# A minibinder against a halobacterial ArsR family regulator

The surface covered by the binder lay on an ArsR family transcriptional regulator from Halobacteria. It centered on a helix bearing charged and aromatic side chains, flanked by a short stretch of strand and loop. All structures and binding outcomes here were predicted by computation, and none was measured in an experiment.

Target sequence: MGDSEDSDDERDDTGKFTEKYPASAFLDALRNLGGAAGTADVADEIGCPQRTAYHRLSNLRDDGQIDSRQVGGAMLWVVENGG

Starting binder, 94 residues: QEEEEEEEGGENAEELLDILDDFINFVNKNAGSSAAVLIRGFRRLRRKARKKSKRAVRFFSRAIRQLKKVSDKKAIELAQRYLKEFMALIEELA

Co-folded model of the target and the binder:
């Protein structure tokens, strides 16, 4: 039941960032990808546009639930143990 | 602004989505770049915005000015914050 944030409405991604995917889906995607992944890989895992993935992942980082680092100049999102 | 923004489906916002996609890709690939490299990328994004949105041009101009004032480490952090702010700008226009 995903009504923690009023996220039933879905809009296409032409100009708005939707709540189609709950935050837990992005945490699960990172875990499925081995605990660290780039934005494009997370987007592919979930099946959403990269802009949607970046928006959600950056919010999770701001909330302290995930981190980010750079490897070889590329940004990776990192989920900590016990997530 | 005189033309009404009663756009259906966010046509102006759709034009900025290409810039947003470029901005995201740039930030993702430049997580360890110097302030100088980041400033050059922001200038490129501003150039793309000039035919689409005066607000976006002003946004990038302000961001470039701030990036010039900080160390490389802080510039990387700021670039990511500006990306989030640009997303918020697009939401306002939609």
């Amino acid at each position: 039941m995903g009504d923690s944030e009023d996220s039933d409405d879905e809009r296409d991604d032409t100009g708005k960032f939707t709540e189609k995917y709950p935050a837990s889906a992005f945490l699960d995607a990172l875990r499925n990808l081995g605990g660290a992944a780039g934005t494009a890989d997370v987007a592919d895992e979930i099946g959403c546009p990269q802009r949607t993935a970046y928006h959600r992942l950056s919010n999770l980082r701001d909330d302290g639930q995930i981190d980010s680092r750079q490897v070889g100049g590329a940004m990776l999102w990192v989920v900590e143990n016990g997530g | 602004q005189e033309e009404e923004e009663e756009e259906e489906g966010g046509e102006n916002a759709e034009e900025l989505l290409d810039i947003l996609d470029d901005f995201i890709n740039f930030v993702n690939k430049n997580a360890g770049s110097s302030a100088a490299v980041l400033i050059r990328g922001f200038r490129r994004l501003r150039r793309k915005a000039r035919k689409k949105s005066k607000r976006a041009v002003r946004f990038f101009s302000r961001a470039i000015r701030q990036l010039k004032k900080v160390s490389d480490k802080k510039a990387i952090e700021l670039a990511q914050r500006y990306l989030k702010e640009f997303m918020a700008l697009i939401e306002e226009l939609a």

Binder helices 1 and 4 lay across the target's Arg51 and Tyr54, and the loop after helix 1 met target Gly73 and Met75. Each trial mutated the template, meaning the best binder up to that point.

## Helix 1 and the adjoining loop

Trial 1 changed glutamate 14 to leucine, leucine 17 to isoleucine and alanine 31 to valine. Predicted affinity fell sharply. Binder Leu17 had rested against target Arg51, and Ala31 against target Gln70 and Met75, with a backbone hydrogen bond to Gly73. Branched replacements may have fitted poorly, but the variant could not be placed reliably, leaving its contacts unknown.

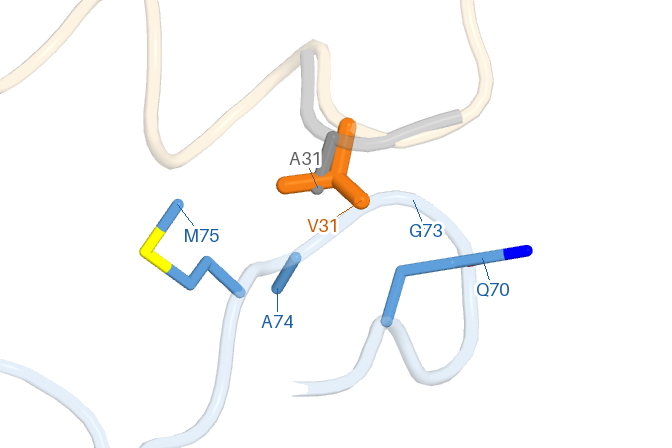
Alanine 31 to valine, overlaid on the template's pose near target Gln70, Gly73 and Met75, with the old side chain gray, the new one orange and target residues blue. These views use one predicted model apiece and draw its polar contacts as dashes; a bond that most other predictions lack is treated as absent in the text.

In trial 2, leucine 20 became serine, alanine 31 methionine, leucine 83 isoleucine and glutamate 91 glutamine, and predicted affinity fell. The template's Leu20 had touched target Phe17 and Arg51, Leu83 target Tyr54, and Glu91 target Phe17. The new pose was uncertain, though serine would offer less nonpolar surface than leucine.

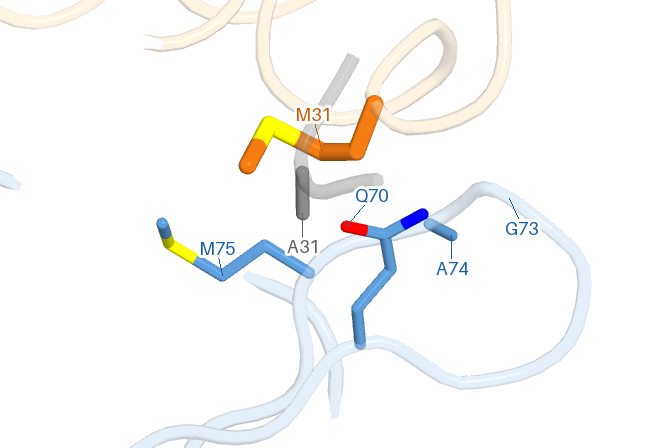
Alanine 31 to methionine beside target Gln70, Gly73 and Met75.

Trial 3 combined aspartate 21 to glutamine, isoleucine 24 to tyrosine and alanine 94 to aspartate, lowering predicted affinity. No dependable pose emerged. Neutral glutamine could not keep Asp21's salt bridge to target Arg51, and tyrosine may have been too large for Ile24's place against target Arg51 and Tyr54. Binder Ala94 had touched target Lys16.

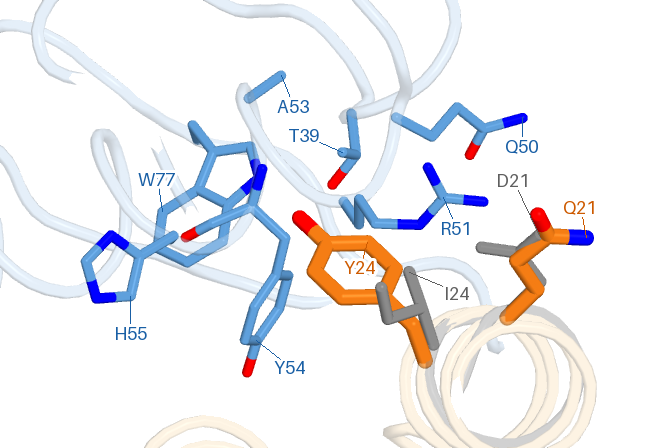
Isoleucine 24 to tyrosine and aspartate 21 to glutamine, overlaid on the template's pose near target Arg51 and Tyr54.

## Helix 4 and the interface margins

Trial 4 changed glutamate 14 to isoleucine, leucine 83 to methionine and glutamate 91 to lysine. A large fall in predicted affinity followed. Binder Glu14 had no lasting contact, so disturbance near target Tyr54 or Phe17 was plausible, but the pose was too uncertain to tell.

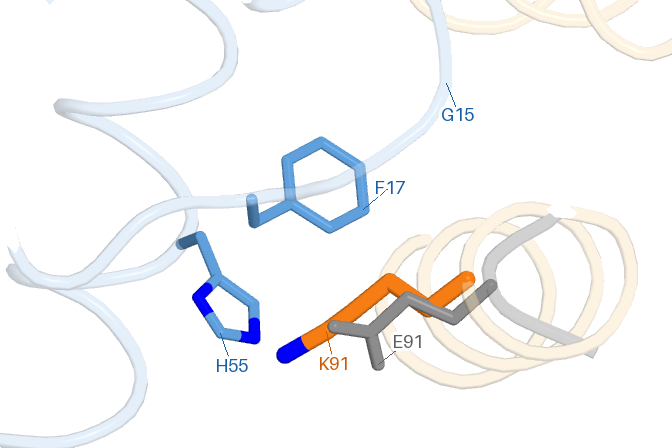
Glutamate 91 to lysine, overlaid on the template's pose near target Phe17 and His55.

With valine 27 to tyrosine, alanine 31 to phenylalanine and glutamate 91 to aspartate, trial 5 lost predicted affinity. Binder Val27 had only grazed target Tyr54 and Met75. The added rings may have crowded the backbone pairing at target Gly73, although no trustworthy pose showed this.

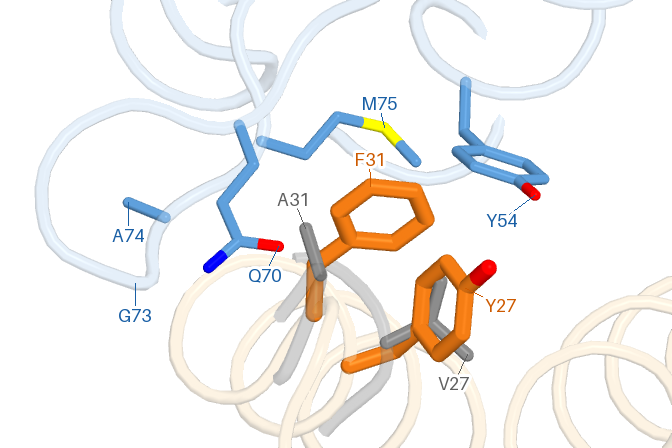
Alanine 31 to phenylalanine and valine 27 to tyrosine near target Tyr54, Gly73 and Met75.

Trial 6 changed lysine 29 to tyrosine, glutamine 80 to aspartate and lysine 84 to leucine, and predicted affinity declined. Binder Lys29 had merely brushed the target, but Gln80 had hydrogen-bonded to target Arg61. Lys84 had formed a hydrogen bond to target Asn59 and a salt bridge to Asp62, both impossible for leucine's side chain. The new arrangement was unresolved.

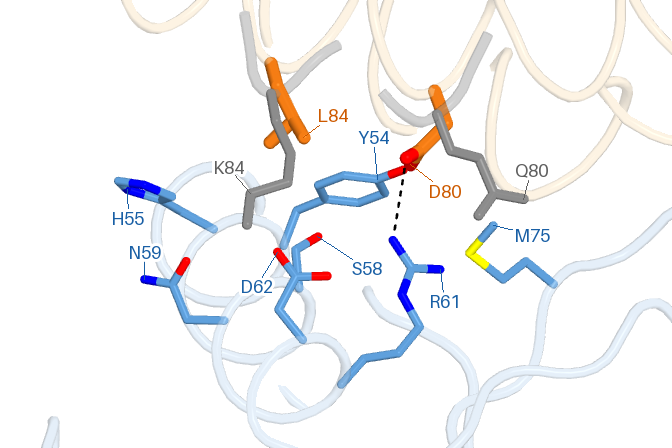
Glutamine 80 to aspartate and lysine 84 to leucine near target Asn59, Arg61 and Asp62.

## Binder position 28 and the target strand

Trial 7 mutated asparagine 28, lysine 29 and glutamate 91 each to leucine. Predicted affinity dropped steeply. Binder Asn28 had hydrogen-bonded to target Thr39 and paired its backbone with target Met75. Leucine has no polar side-chain group to offer Thr39, a possible cost in a variant that lacked a reliable pose.

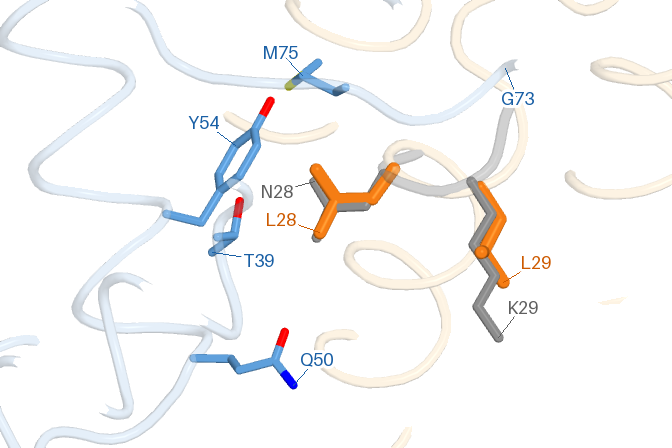
Asparagine 28 to leucine and lysine 29 to leucine, overlaid on the template's pose near target Thr39, Gly73 and Met75.

In trial 8, leucine 20 to histidine, asparagine 28 to threonine and alanine 31 to threonine gave a large fall in predicted affinity. The binding mode was unclear. Threonine branches beside the backbone and may have hindered the close approach to target Met75 and Gly73, while histidine made position 20 more polar.

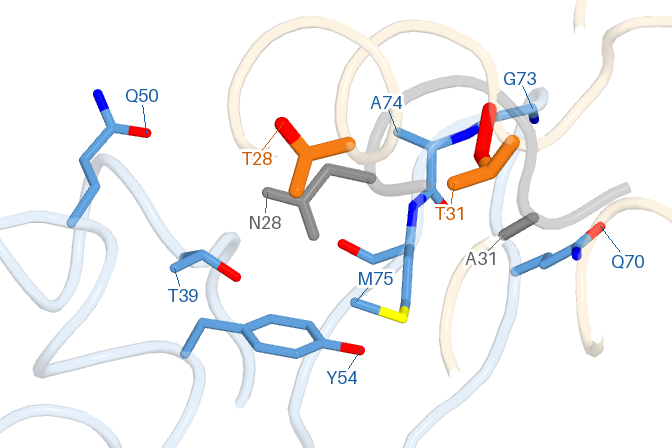
Alanine 31 to threonine and asparagine 28 to threonine near target Thr39, Gly73 and Met75.

Trial 9 changed asparagine 28 to serine, lysine 54 to arginine and methionine 87 to phenylalanine. Predicted affinity rose, and this variant became the template. Binder Phe87 kept methionine's contacts with target Tyr54 and His55 and also reached Arg51, suggesting that a flat ring suited this patch. Ser28 retained the backbone bond to target Met75 but not the bond to Thr39, and binder Lys84 lost contact with target Ser58. Binder position 54, in helix 3, made no lasting contact. No mutation's share was isolated.

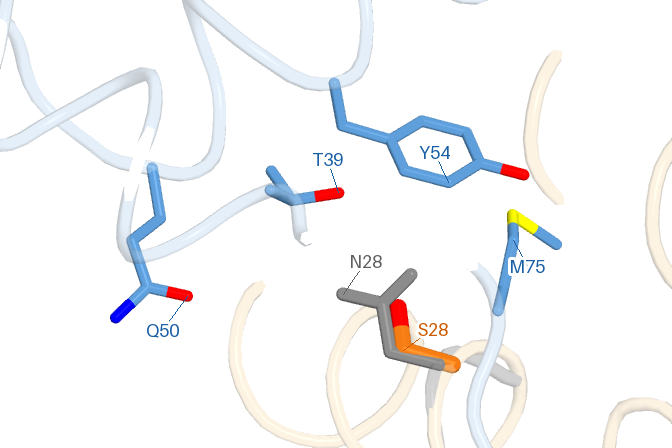
Asparagine 28 to serine near target Thr39, Tyr54 and Met75.

## Around binder position 84

Trial 10 changed leucine 17 to glutamate, leucine 83 to tyrosine and lysine 84 to arginine, and predicted affinity fell markedly. Arginine preserved the charge that had faced target Asp62, but tyrosine added bulk by target Tyr54, and glutamate replaced a nonpolar contact with Arg51. Without a firm pose, the cause stayed open.

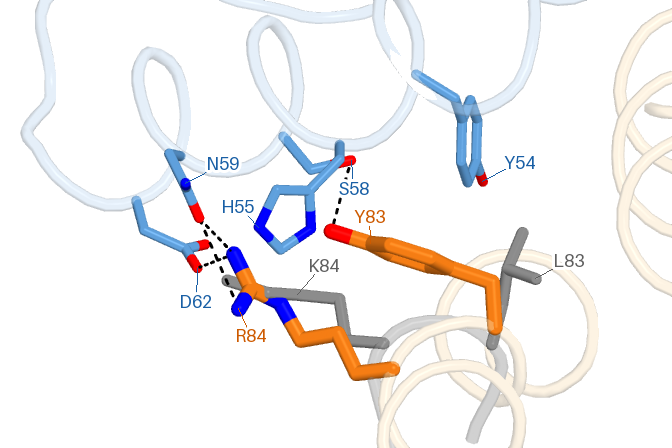
Lysine 84 to arginine and leucine 83 to tyrosine near target Tyr54, Asn59 and Asp62.

Lysine 29 to leucine, alanine 31 to isoleucine and lysine 84 to valine made up trial 11, where predicted affinity fell heavily. The binder could not be positioned with confidence. Possible causes were more bulk by target Gly73 and the missing charge opposite Asp62.

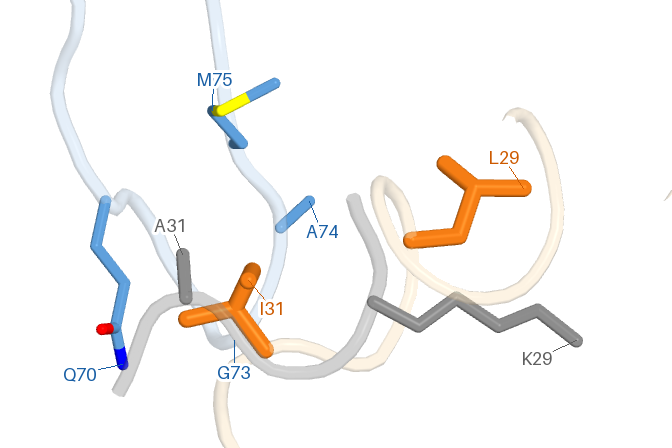
Alanine 31 to isoleucine and lysine 29 to leucine beside target Gln70, Gly73 and Met75.

Trial 12 introduced glutamine 80 to leucine, lysine 84 to glutamate and phenylalanine 87 to tyrosine. The fall in predicted affinity was large. The pose was uncertain, but Glu84 could have repelled target Asp62. The other mutations altered side chains that had lain against target Met75 and the patch around Tyr54.

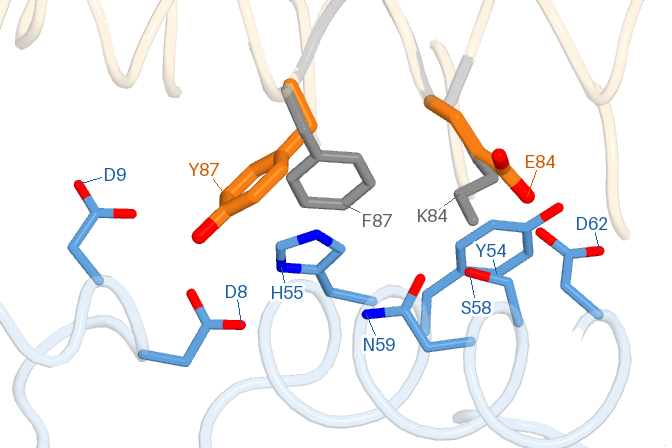
Phenylalanine 87 to tyrosine and lysine 84 to glutamate, overlaid on the template's pose near target Tyr54, His55 and Asp62.

In trial 13, leucine 20 became alanine, isoleucine 24 valine and lysine 84 leucine. Predicted affinity fell far below the template's. The set trimmed side chains facing target Arg51 and removed the partner of Asp62, with no dependable pose to separate the effects.

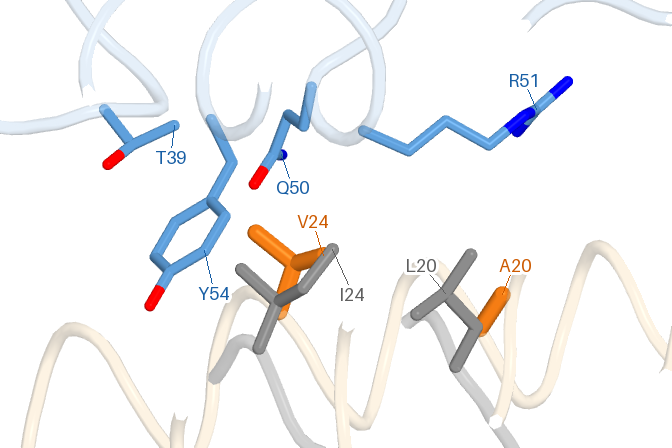
Isoleucine 24 to valine and leucine 20 to alanine near target Gln50, Arg51 and Tyr54.

Trial 14 combined leucine 20 to alanine, glutamine 80 to glutamate and lysine 84 to leucine, and predicted affinity fell. Where binder Gln80 had only touched target Met75, Glu80 hydrogen-bonded to Tyr54 and formed a salt bridge with Arg61. However, binder Ala20 lost contact with target Arg51, and Asp21 lost its salt bridge there. Leu84 traded bonds to target Asn59 and Asp62 for contact with Tyr54 and His55. These losses apparently outweighed the gains.

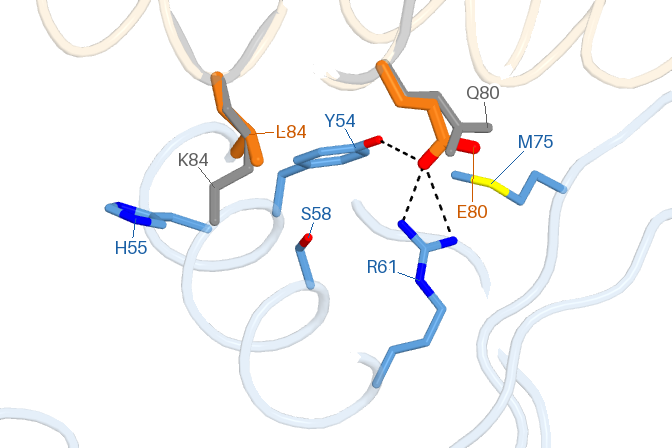
Lysine 84 to leucine and glutamine 80 to glutamate, with the template overlaid on the new pose near target Tyr54, His55 and Arg61.

## The face spanning target Gln50 to Asp62

Trial 15 changed leucine 17 to tyrosine, isoleucine 24 to valine, isoleucine 76 to serine and glutamine 80 to glutamate. Predicted affinity rose, making this the template. Binder Glu80 again bonded to target Tyr54 and Arg61, this time with Leu20 and Lys84 retained. Tyr17 kept the contact with target Arg51, Val24 added Gln50 to its neighbors, and position 76 stayed clear of the target. Binder Asp21 gained a hydrogen bond to target Arg51's backbone, and Ser28 one to Thr39. This suggested a closer fit of helix 1, which could not be credited to any one mutation.

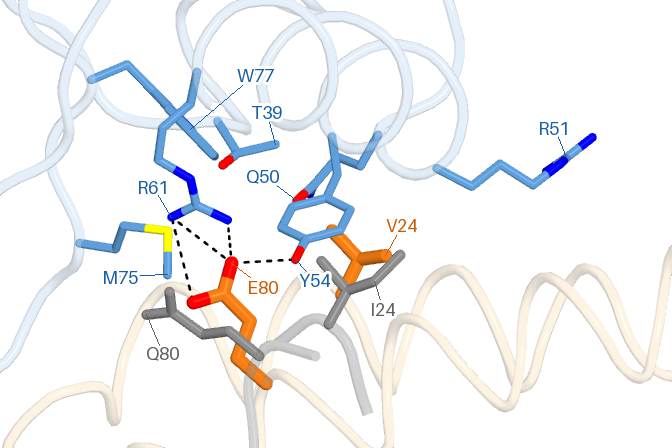
Isoleucine 24 to valine and glutamine 80 to glutamate near target Gln50, Arg51, Tyr54 and Arg61.

Trial 16 changed glutamate 11 to aspartate, asparagine 25 to aspartate and glutamate 77 to serine. A rise in predicted affinity made it the template. Binder Asn25 had simply touched target Gln50, whereas Asp25 also hydrogen-bonded to it, as suits a carboxylate beside an amide. That bond may explain the gain, though effects from positions 11 and 77, which lacked lasting contacts, were not excluded.

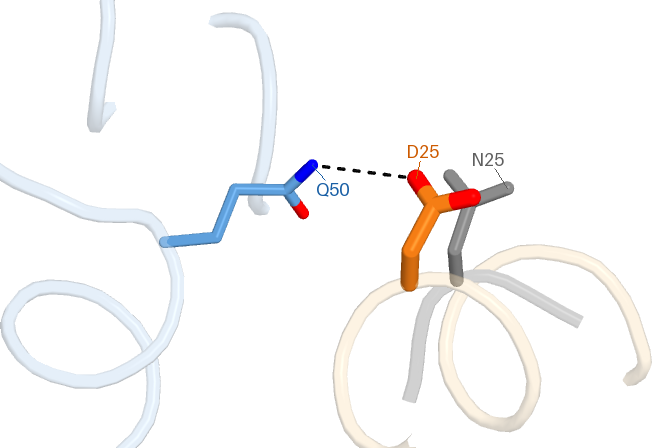
Asparagine 25 to aspartate beside target Gln50.

In trial 17, glutamate 8 became glycine, leucine 20 alanine and lysine 84 leucine, and predicted affinity fell sharply. Binder Ala20 still touched target Arg51, and position 8 remained out of contact. Leu84 lay against target Tyr54, removing lysine's like-charge approach to Arg61 but also its salt bridge to Asp62. Binder Asp25 no longer nestled against target Gln50. The lost salt bridge and the smaller side chain at position 20 were plausible causes.

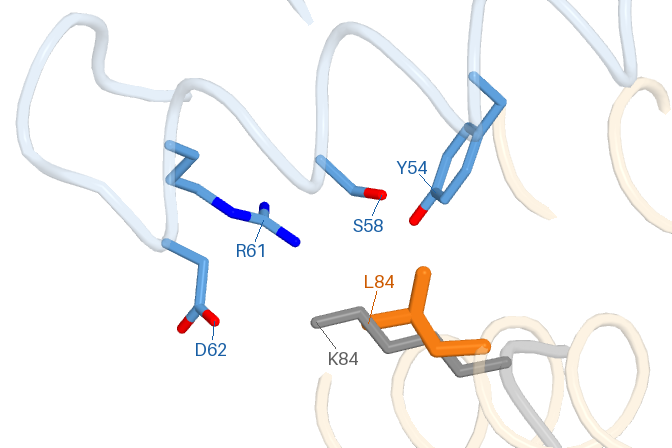
Lysine 84 to leucine near target Tyr54, Arg61 and Asp62.

## What the target wants from a binder

The best design came from trial 16, with a confidently modelled interface and predicted affinity far above the start.

Final sequence: QEEEEEEEGGDNAEELYDILDDFVDFVSKNAGSSAAVLIRGFRRLRRKARKKSRRAVRFFSRAIRQLKKVSDKKASSLAERYLKEFFALIEELA

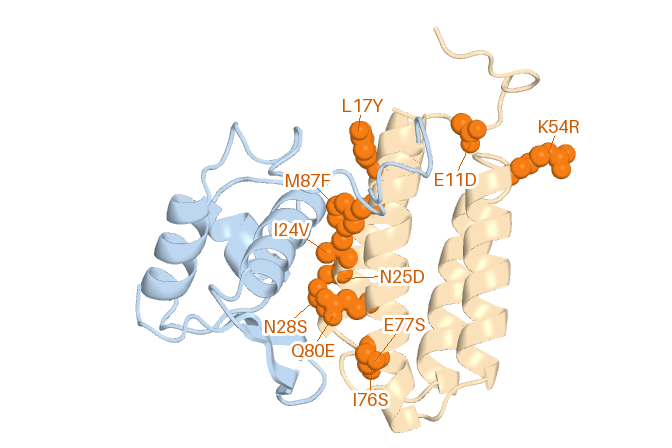
The final complex, with the target pale blue, the binder pale orange and side chains that differ from the start as orange spheres.

The predictions favored nonpolar and aromatic side chains around target Arg51, Tyr54 and His55, supplied by binder Tyr17, Leu20, Val24, Leu83 and Phe87. Around these they favored matched polar partners: binder Asp21 for target Arg51, Asp25 for Gln50, Glu80 for Tyr54 and Arg61, and Lys84 for Asp62. Small, unbranched Ser28 and Ala31 appeared to suit backbone pairing with target Met75 and Gly73.

The predictions argued against enlarging binder Ala31, making Leu20 smaller or more polar, and replacing Leu83, Lys84 or Glu91, since every such variant fell. Because mutations always came in groups, these preferences remain inferences about individual positions.